# Side-chain variants of a minibinder against D-ribose pyranase

The target was D-ribose pyranase from Bacteroidota.

Target sequence: MRTLKYLLTLLLIISCTVACQNKASKTEESLSDSWKLQFKKKLSEYGHRNWILIVDKAFPLQNSAGIITINTHQDLLKVLDYTLSQIDSSSHVKPLIFTDKELNYISKEQVENIGDYRTALLKSIGKYQPQSMLHDSVFVNIDKASKLFQVLVLKTNEVIPYSSVFIQLDCKYWTSKKENDLRKRIDAL

Starting binder sequence: GVAALRAEVNRFLADTNRTEDEYSEMYDLLYFTALDAETADDRAQIIDMMERLVRRNRERRARLAAQ

Predicted starting complex, target first:
């Protein structure tokens, strides 16, 4: 009878200790990551032709039904690196990256830290072979897409003009070459 | 190509008397060259040169500030 009582007491102590440790770890993680949960849900629903925009702080809030805005309250390059890591780890989409051509011509007299920003940005996106386009040209493409396909806007704390990064999602398991080859086989019938 | 550019950057950095303006000009050359790079591998090598340039200019500024 005493031996069973000690065993039950010991089991109760062990269970309480484990629960306390798990709660502390989950609380810290959840305080830092609320926008990331919304992002992951959207990424799982998104496919080719959807867009993800990572934008500077002055980027306008749009009321279009196809445009979803999440304010991340974080640095642009942190949001960008997380977003690209999630797209890269996905089974279904890969990023096509566009930047504003205007960013390349801002002088250090106009924006003191522009050189540091451009270097850090290119380090983050250079392996994806990004394309520079005039700002208005990028928005013509995004506006057209938003009529049929959702666009996710991740608003950041960045205050450098023309610092935004525009990501079109493309299919990871299908290529233009494979599509063209398929069309040629169909036409040969 | 990239090998010739690396040799030019190495010669630039071997000169310890480079000015702030010369660093800015070399940086702009590397930046626009990286934007126009045909391959991701070439772009990565040019970005590495840019980071070397930024580090060396930071060290140069620190040396002058200690005078």

The structures and binding effects described here may be plausible, but all were computed and none was measured.

## Binder helix 2 and the target's Asn104 to Lys108 stretch

S24D, in helix 2 of the binder, was favored by the calculation over the starting design. Binder Ser24 had formed a hydrogen bond with Lys108, in a loop of the target. Aspartate lay against the same lysine and made a salt bridge with it. The gain probably came from giving the positively charged lysine a negative partner while keeping the side chain short. This variant became the working design.

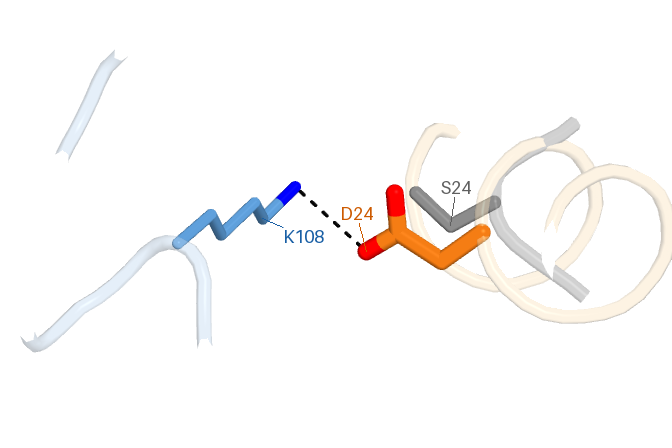
Close-up of S24D beside target Lys108, with the old side chain in gray, the new one in orange and the target in blue. Dashes in these pictures mark polar contacts in a single prediction; the text goes by what most predictions agree on, which may be fewer bonds.

E20W, a turn earlier in the same helix, was predicted to be harmful. Binder Glu20 had also formed a salt bridge with target Lys108, whereas tryptophan only rested against it. Elsewhere, binder Asp21 picked up a salt bridge to the lysine, and binder Arg61 no longer held its positive charge close by. These shifts apparently did not make up for replacing a charged partner with a bulky neutral ring, and Glu20 was kept.

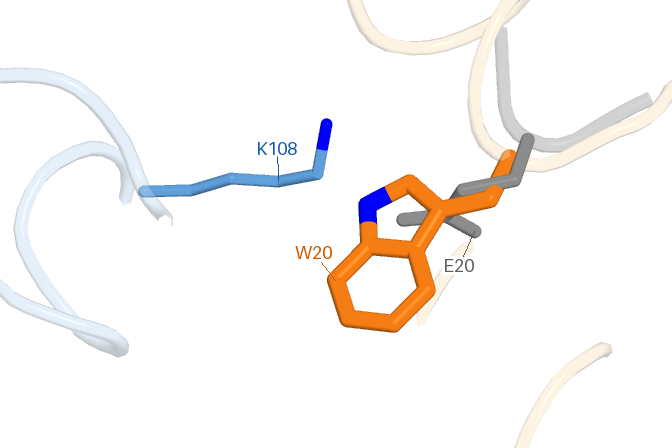
The E20W mutation, shown with target Lys108.

The calculation strongly disfavored F32Y, farther along helix 2. Binder Phe32 had packed against Asn104 and Tyr105 in a target helix. With tyrosine there, the binder could not be placed reliably on the target, so no new contacts could be read. Tyrosine differs only by a hydroxyl group, which suggested that the site lacked either room or a hydrogen-bonding partner for a polar tip on the ring. The phenylalanine stayed.

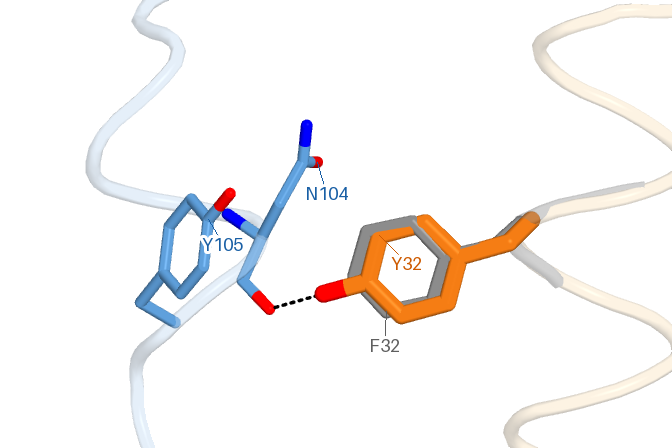
The F32Y mutation, with target Asn104 and Tyr105.

## The start of binder helix 3 and the target's Gly126 to Gln129 stretch

R43H, in helix 3, was predicted to be very harmful. Binder Arg43 had donated a hydrogen bond to the backbone of target Gly126 and lain along both Gly126 and Gln129, where a target helix gives way to a loop. Histidine still touched Gly126, but its hydrogen bond went to the backbone of target Leu122, and the Gln129 contact was gone.

The end of a helix exposes backbone carbonyls that suit a long, positively charged donor. The shorter, mostly neutral histidine was probably a poor substitute even with a hydrogen bond of its own, and Arg43 was retained.

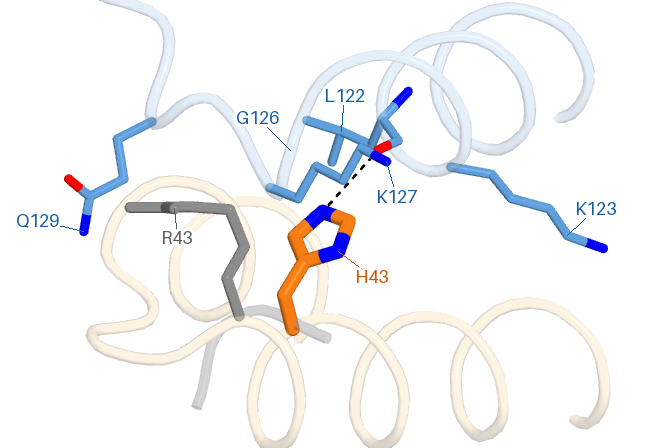
The R43H mutation among target Leu122, Lys123, Gly126, Lys127 and Gln129.

A40D, a turn earlier in helix 3, was disfavored by the calculation. In the working design, binder Ala40 had made only glancing contact with target Lys127 and Gln129. Aspartate brushed Lys127 without forming a salt bridge. In addition, binder Arg43 stopped packing against target Gln129, and binder Asp24 came near the like charge of target Glu109. The cost may therefore have been indirect, with the new acid disturbing other contacts while gaining little itself. The mutation was dropped.

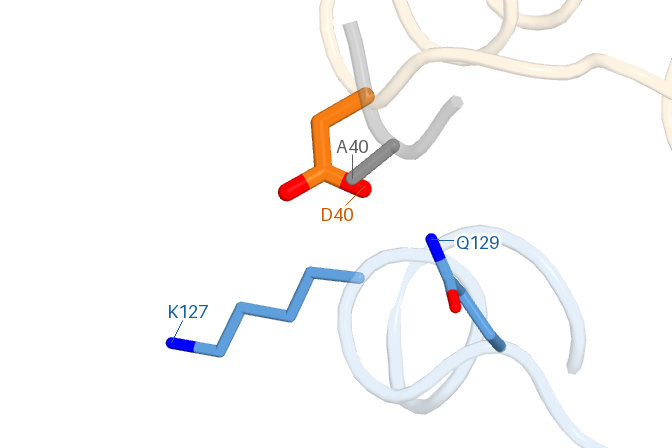
The A40D mutation near target Lys127 and Gln129.

## Binder helix 3 and the target's Gly115 to Lys123 stretch

M50R, in the middle of helix 3, was heavily disfavored. Binder Met50 had sat against Thr119 and Leu122 on a target helix, and the arginine variant yielded no trustworthy model of the complex. Methionine is flexible and nonpolar, a good match for the methyl groups of threonine and leucine. Arginine presumably brought a charge into a patch that could not accommodate it. Met50 remained in place.

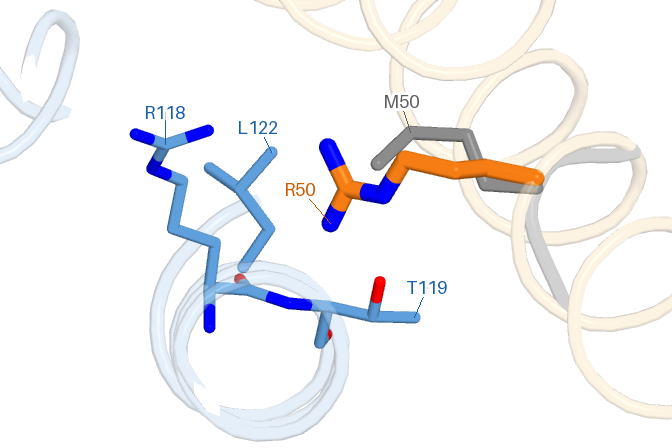
The M50R variant laid onto the working design's pose, with target Arg118, Thr119 and Leu122.

V54L, one turn farther along, was predicted to be very helpful. Binder Val54 had only grazed target Asp116 and Thr119, while the longer leucine packed against Thr119. The extra reach likely filled a gap at the interface, and leucine's greater preference for helices may have contributed. Binder Met50 lost its packing against target Leu122, but that did not cancel the benefit. V54L joined S24D in the working design.

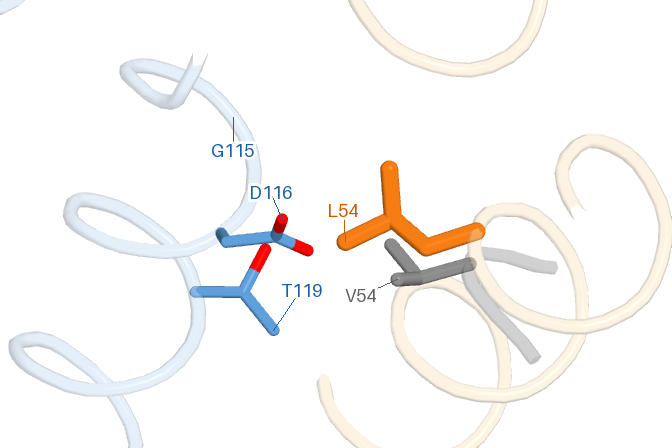
The V54L mutation opposite target Gly115, Asp116 and Thr119.

At the same position, the calculation disfavored L54S. Serine held no lasting contact with the target, so the packing of binder Leu54 against target Thr119 was lost. A salt bridge between binder Arg58 and target Asp116 also disappeared. Taken with the valine result, this suggested that the position needed a nonpolar side chain long enough to reach the target, which might also steady the neighboring charge pair. Leucine was kept.

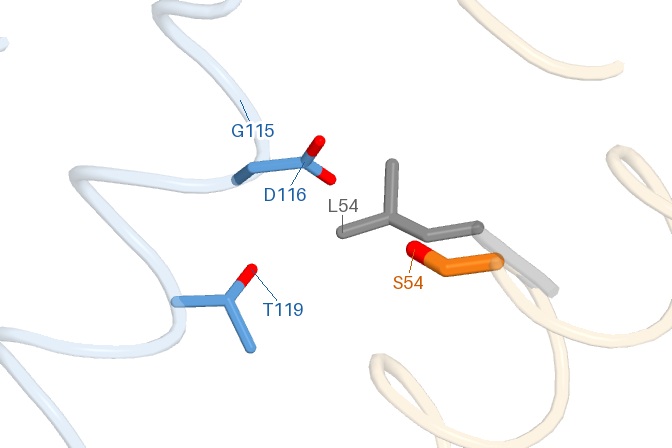
The L54S mutation, with target Gly115, Asp116 and Thr119.

I47V, also in helix 3, was predicted to be helpful. Binder Ile47 had packed against target Leu122 and Lys123, and valine did the same, so the contacts did not explain the difference. Both side chains are branched and nonpolar, and valine, one carbon smaller, may simply have fitted more easily. The working design now carried S24D/I47V/V54L.

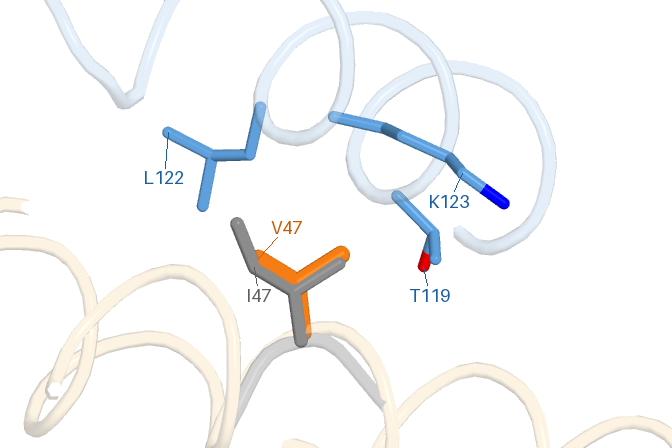
The I47V mutation facing target Thr119, Leu122 and Lys123.

V47D, at the same site, was strongly disfavored by the calculation. Binder Val47 had rested on target Leu122 and Lys123, but with aspartate the binder's placement became uncertain. Although an acid could in principle pair with the lysine, it would also have to shed water to sit against the leucine. Since isoleucine and valine both packed here, the likely requirement was a nonpolar surface. Val47 stayed.

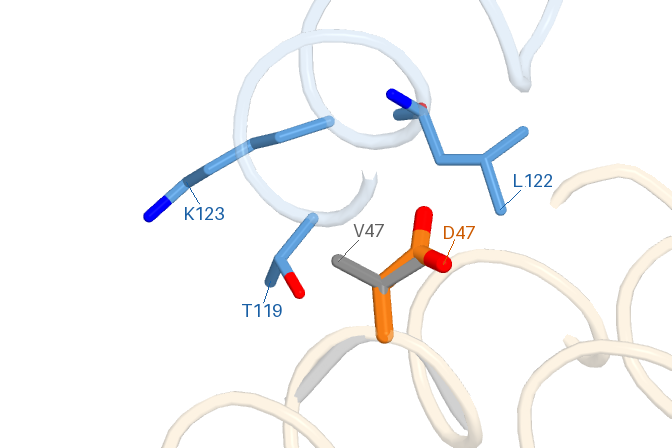
The V47D variant superimposed on the working design's pose, beside target Thr119, Leu122 and Lys123.

## The target's lysines and the region around the binder's loop

D24Y, back in helix 2, was predicted to be harmful. Tyrosine preserved the packing that binder Asp24 had made against target Lys108, but it could not preserve the salt bridge. The bridge from binder Glu20 to that lysine was lost too, although binder Arg61 no longer brought a like charge near it. Aspartate had now outranked both serine and tyrosine here, pointing to negative charge as the useful feature, and it was retained.

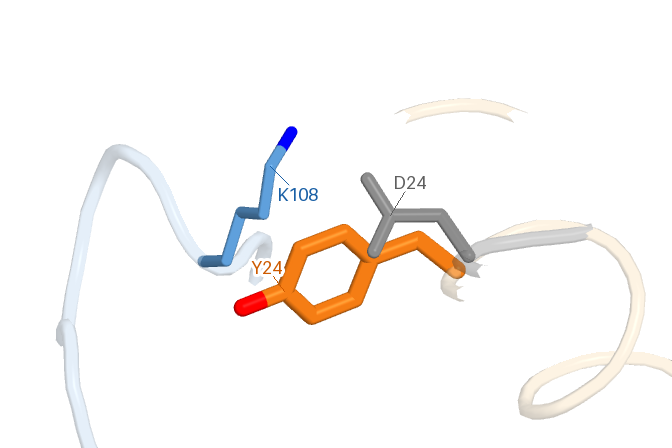
The D24Y mutation next to target Lys108.

The calculation disfavored A37H, in the loop between binder helices 2 and 3. Binder Ala37 had lightly touched target Gln129, and histidine found no consistent partner on the target. So small a change in contacts did not account well for the result. One possibility was that the larger side chain suited the shape of the loop less well. The mutation was not carried forward.

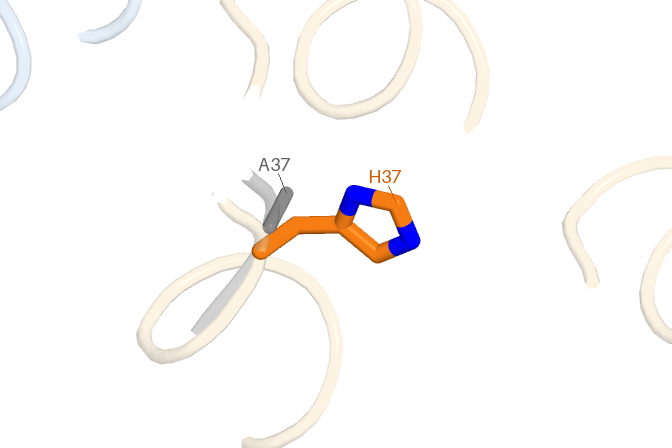
The A37H mutation, with no target residue close enough to be drawn.

R61E, toward the end of helix 3, was predicted to be harmless, ranking about level with the working design. Binder Arg61 had placed its positive charge near target Lys108. Glutamate removed that pairing of like charges but formed no stable contact of its own. Any repulsion was probably weak, perhaps because water screened these flexible side chains. With no clear gain, Arg61 was left in place.

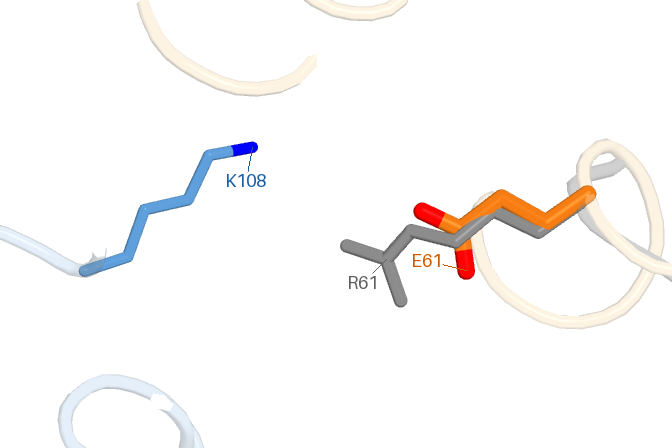
The R61E mutation, shown with target Lys108.

E51K, in the middle of helix 3, was predicted to be very harmful. Binder Glu51 had lain against target Lys123 and formed a salt bridge with it. After the charge reversal, the calculation produced no dependable arrangement of the two proteins. The likely cause was that an attraction had become a repulsion right beside the nonpolar contacts of binder Val47 and Met50. Glu51 was kept.

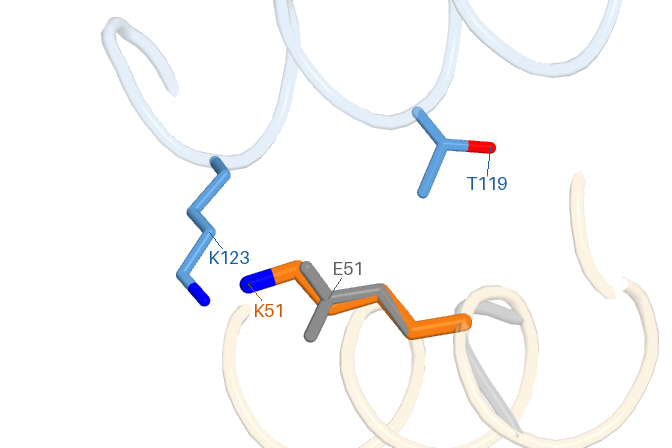
The E51K variant overlaid on the working design's pose, with target Thr119 and Lys123.

D36E, at the end of helix 2, was neither favored nor disfavored to any clear degree. Binder Asp36 had no persistent contact with the target, and glutamate gained none. Lengthening a side chain outside the contact surface while keeping its charge presumably changed little that the target could sense. The working design retained Asp36.

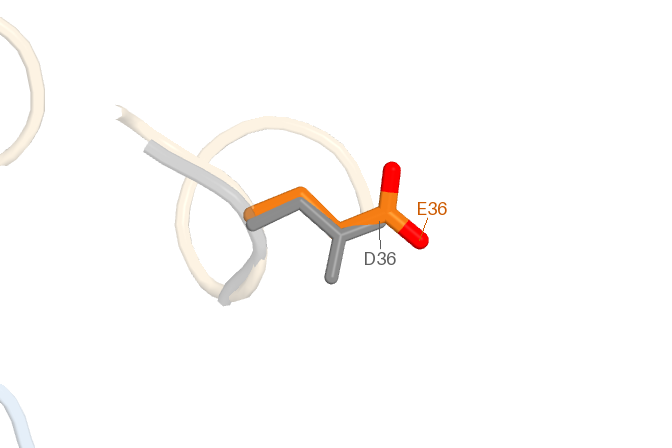
The D36E mutation, with no target residue near enough to appear.

The calculation strongly disfavored A34R, also in helix 2. Binder Ala34 had been just within reach of target Leu122, and the arginine variant could not be positioned with any confidence. The alanine's light contact need not have meant there was spare room. A long, charged side chain may have crowded the nonpolar patch around Leu122, which binder Tyr31 and Val47 also used. Ala34 stayed.

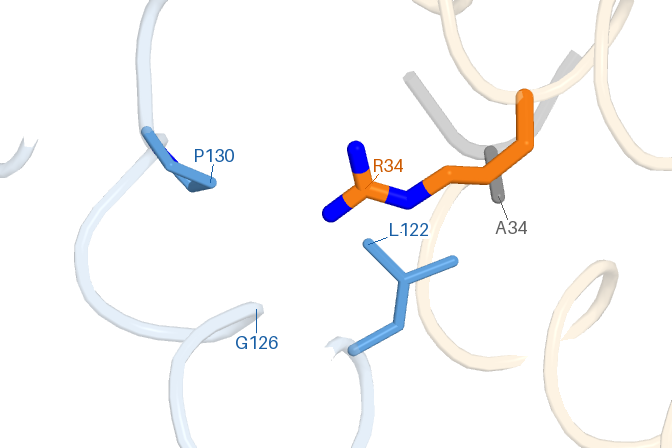
The A34R mutation near target Leu122, Gly126 and Pro130.

## The whole interface

The best design overall was S24D/I47V/V54L. The calculation strongly favored it over the starting design, and its interface was predicted with confidence.

Final binder sequence: GVAALRAEVNRFLADTNRTEDEYDEMYDLLYFTALDAETADDRAQIVDMMERLLRRNRERRARLAAQ

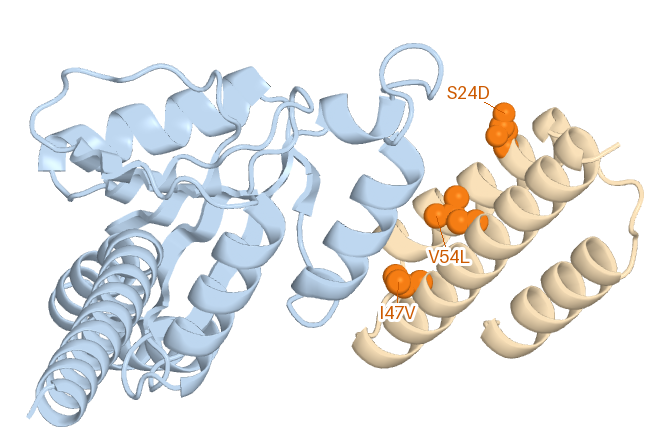
The whole final complex, with the target in pale blue, the binder in pale orange and the side chains that differ from the start as orange spheres.

The predictions favored a binder that laid nonpolar side chains along the target helix bearing Thr119, Leu122 and Lys123. On the binder, this meant valine at 47, methionine at 50 and leucine at 54. The preferred size depended on the site, with a smaller residue doing better at 47 and a longer one at 54. Against target Asn104 and Tyr105, phenylalanine was much preferred to tyrosine at binder position 32.

Binder Tyr27 hydrogen-bonded to target Thr119 and the backbone of Gly115, while binder Tyr31 hydrogen-bonded to target Asn104 and lay against Arg118 and Leu122. Binder Leu35 also packed against target Asn104. None of these binder residues was varied, so their roles rested on the modelled structure alone.

Around this center, the predictions favored acids facing the target's lysines: binder Glu20 and Asp24 for Lys108, and binder Glu51 for Lys123. They also favored arginine at binder position 43, reaching the backbone of target Gly126 and the nearby Gln129. Binder Arg58 supplied a further modelled salt bridge, to target Asp116.

The calculations argued against putting charge into the nonpolar contacts, reversing the charge at binder position 51, trading the acids near target Lys108 for aromatic rings, or replacing the binder's alanines at 34, 37 and 40 with larger polar residues. Binder positions 36 and 61 each accepted glutamate with little predicted effect on binding.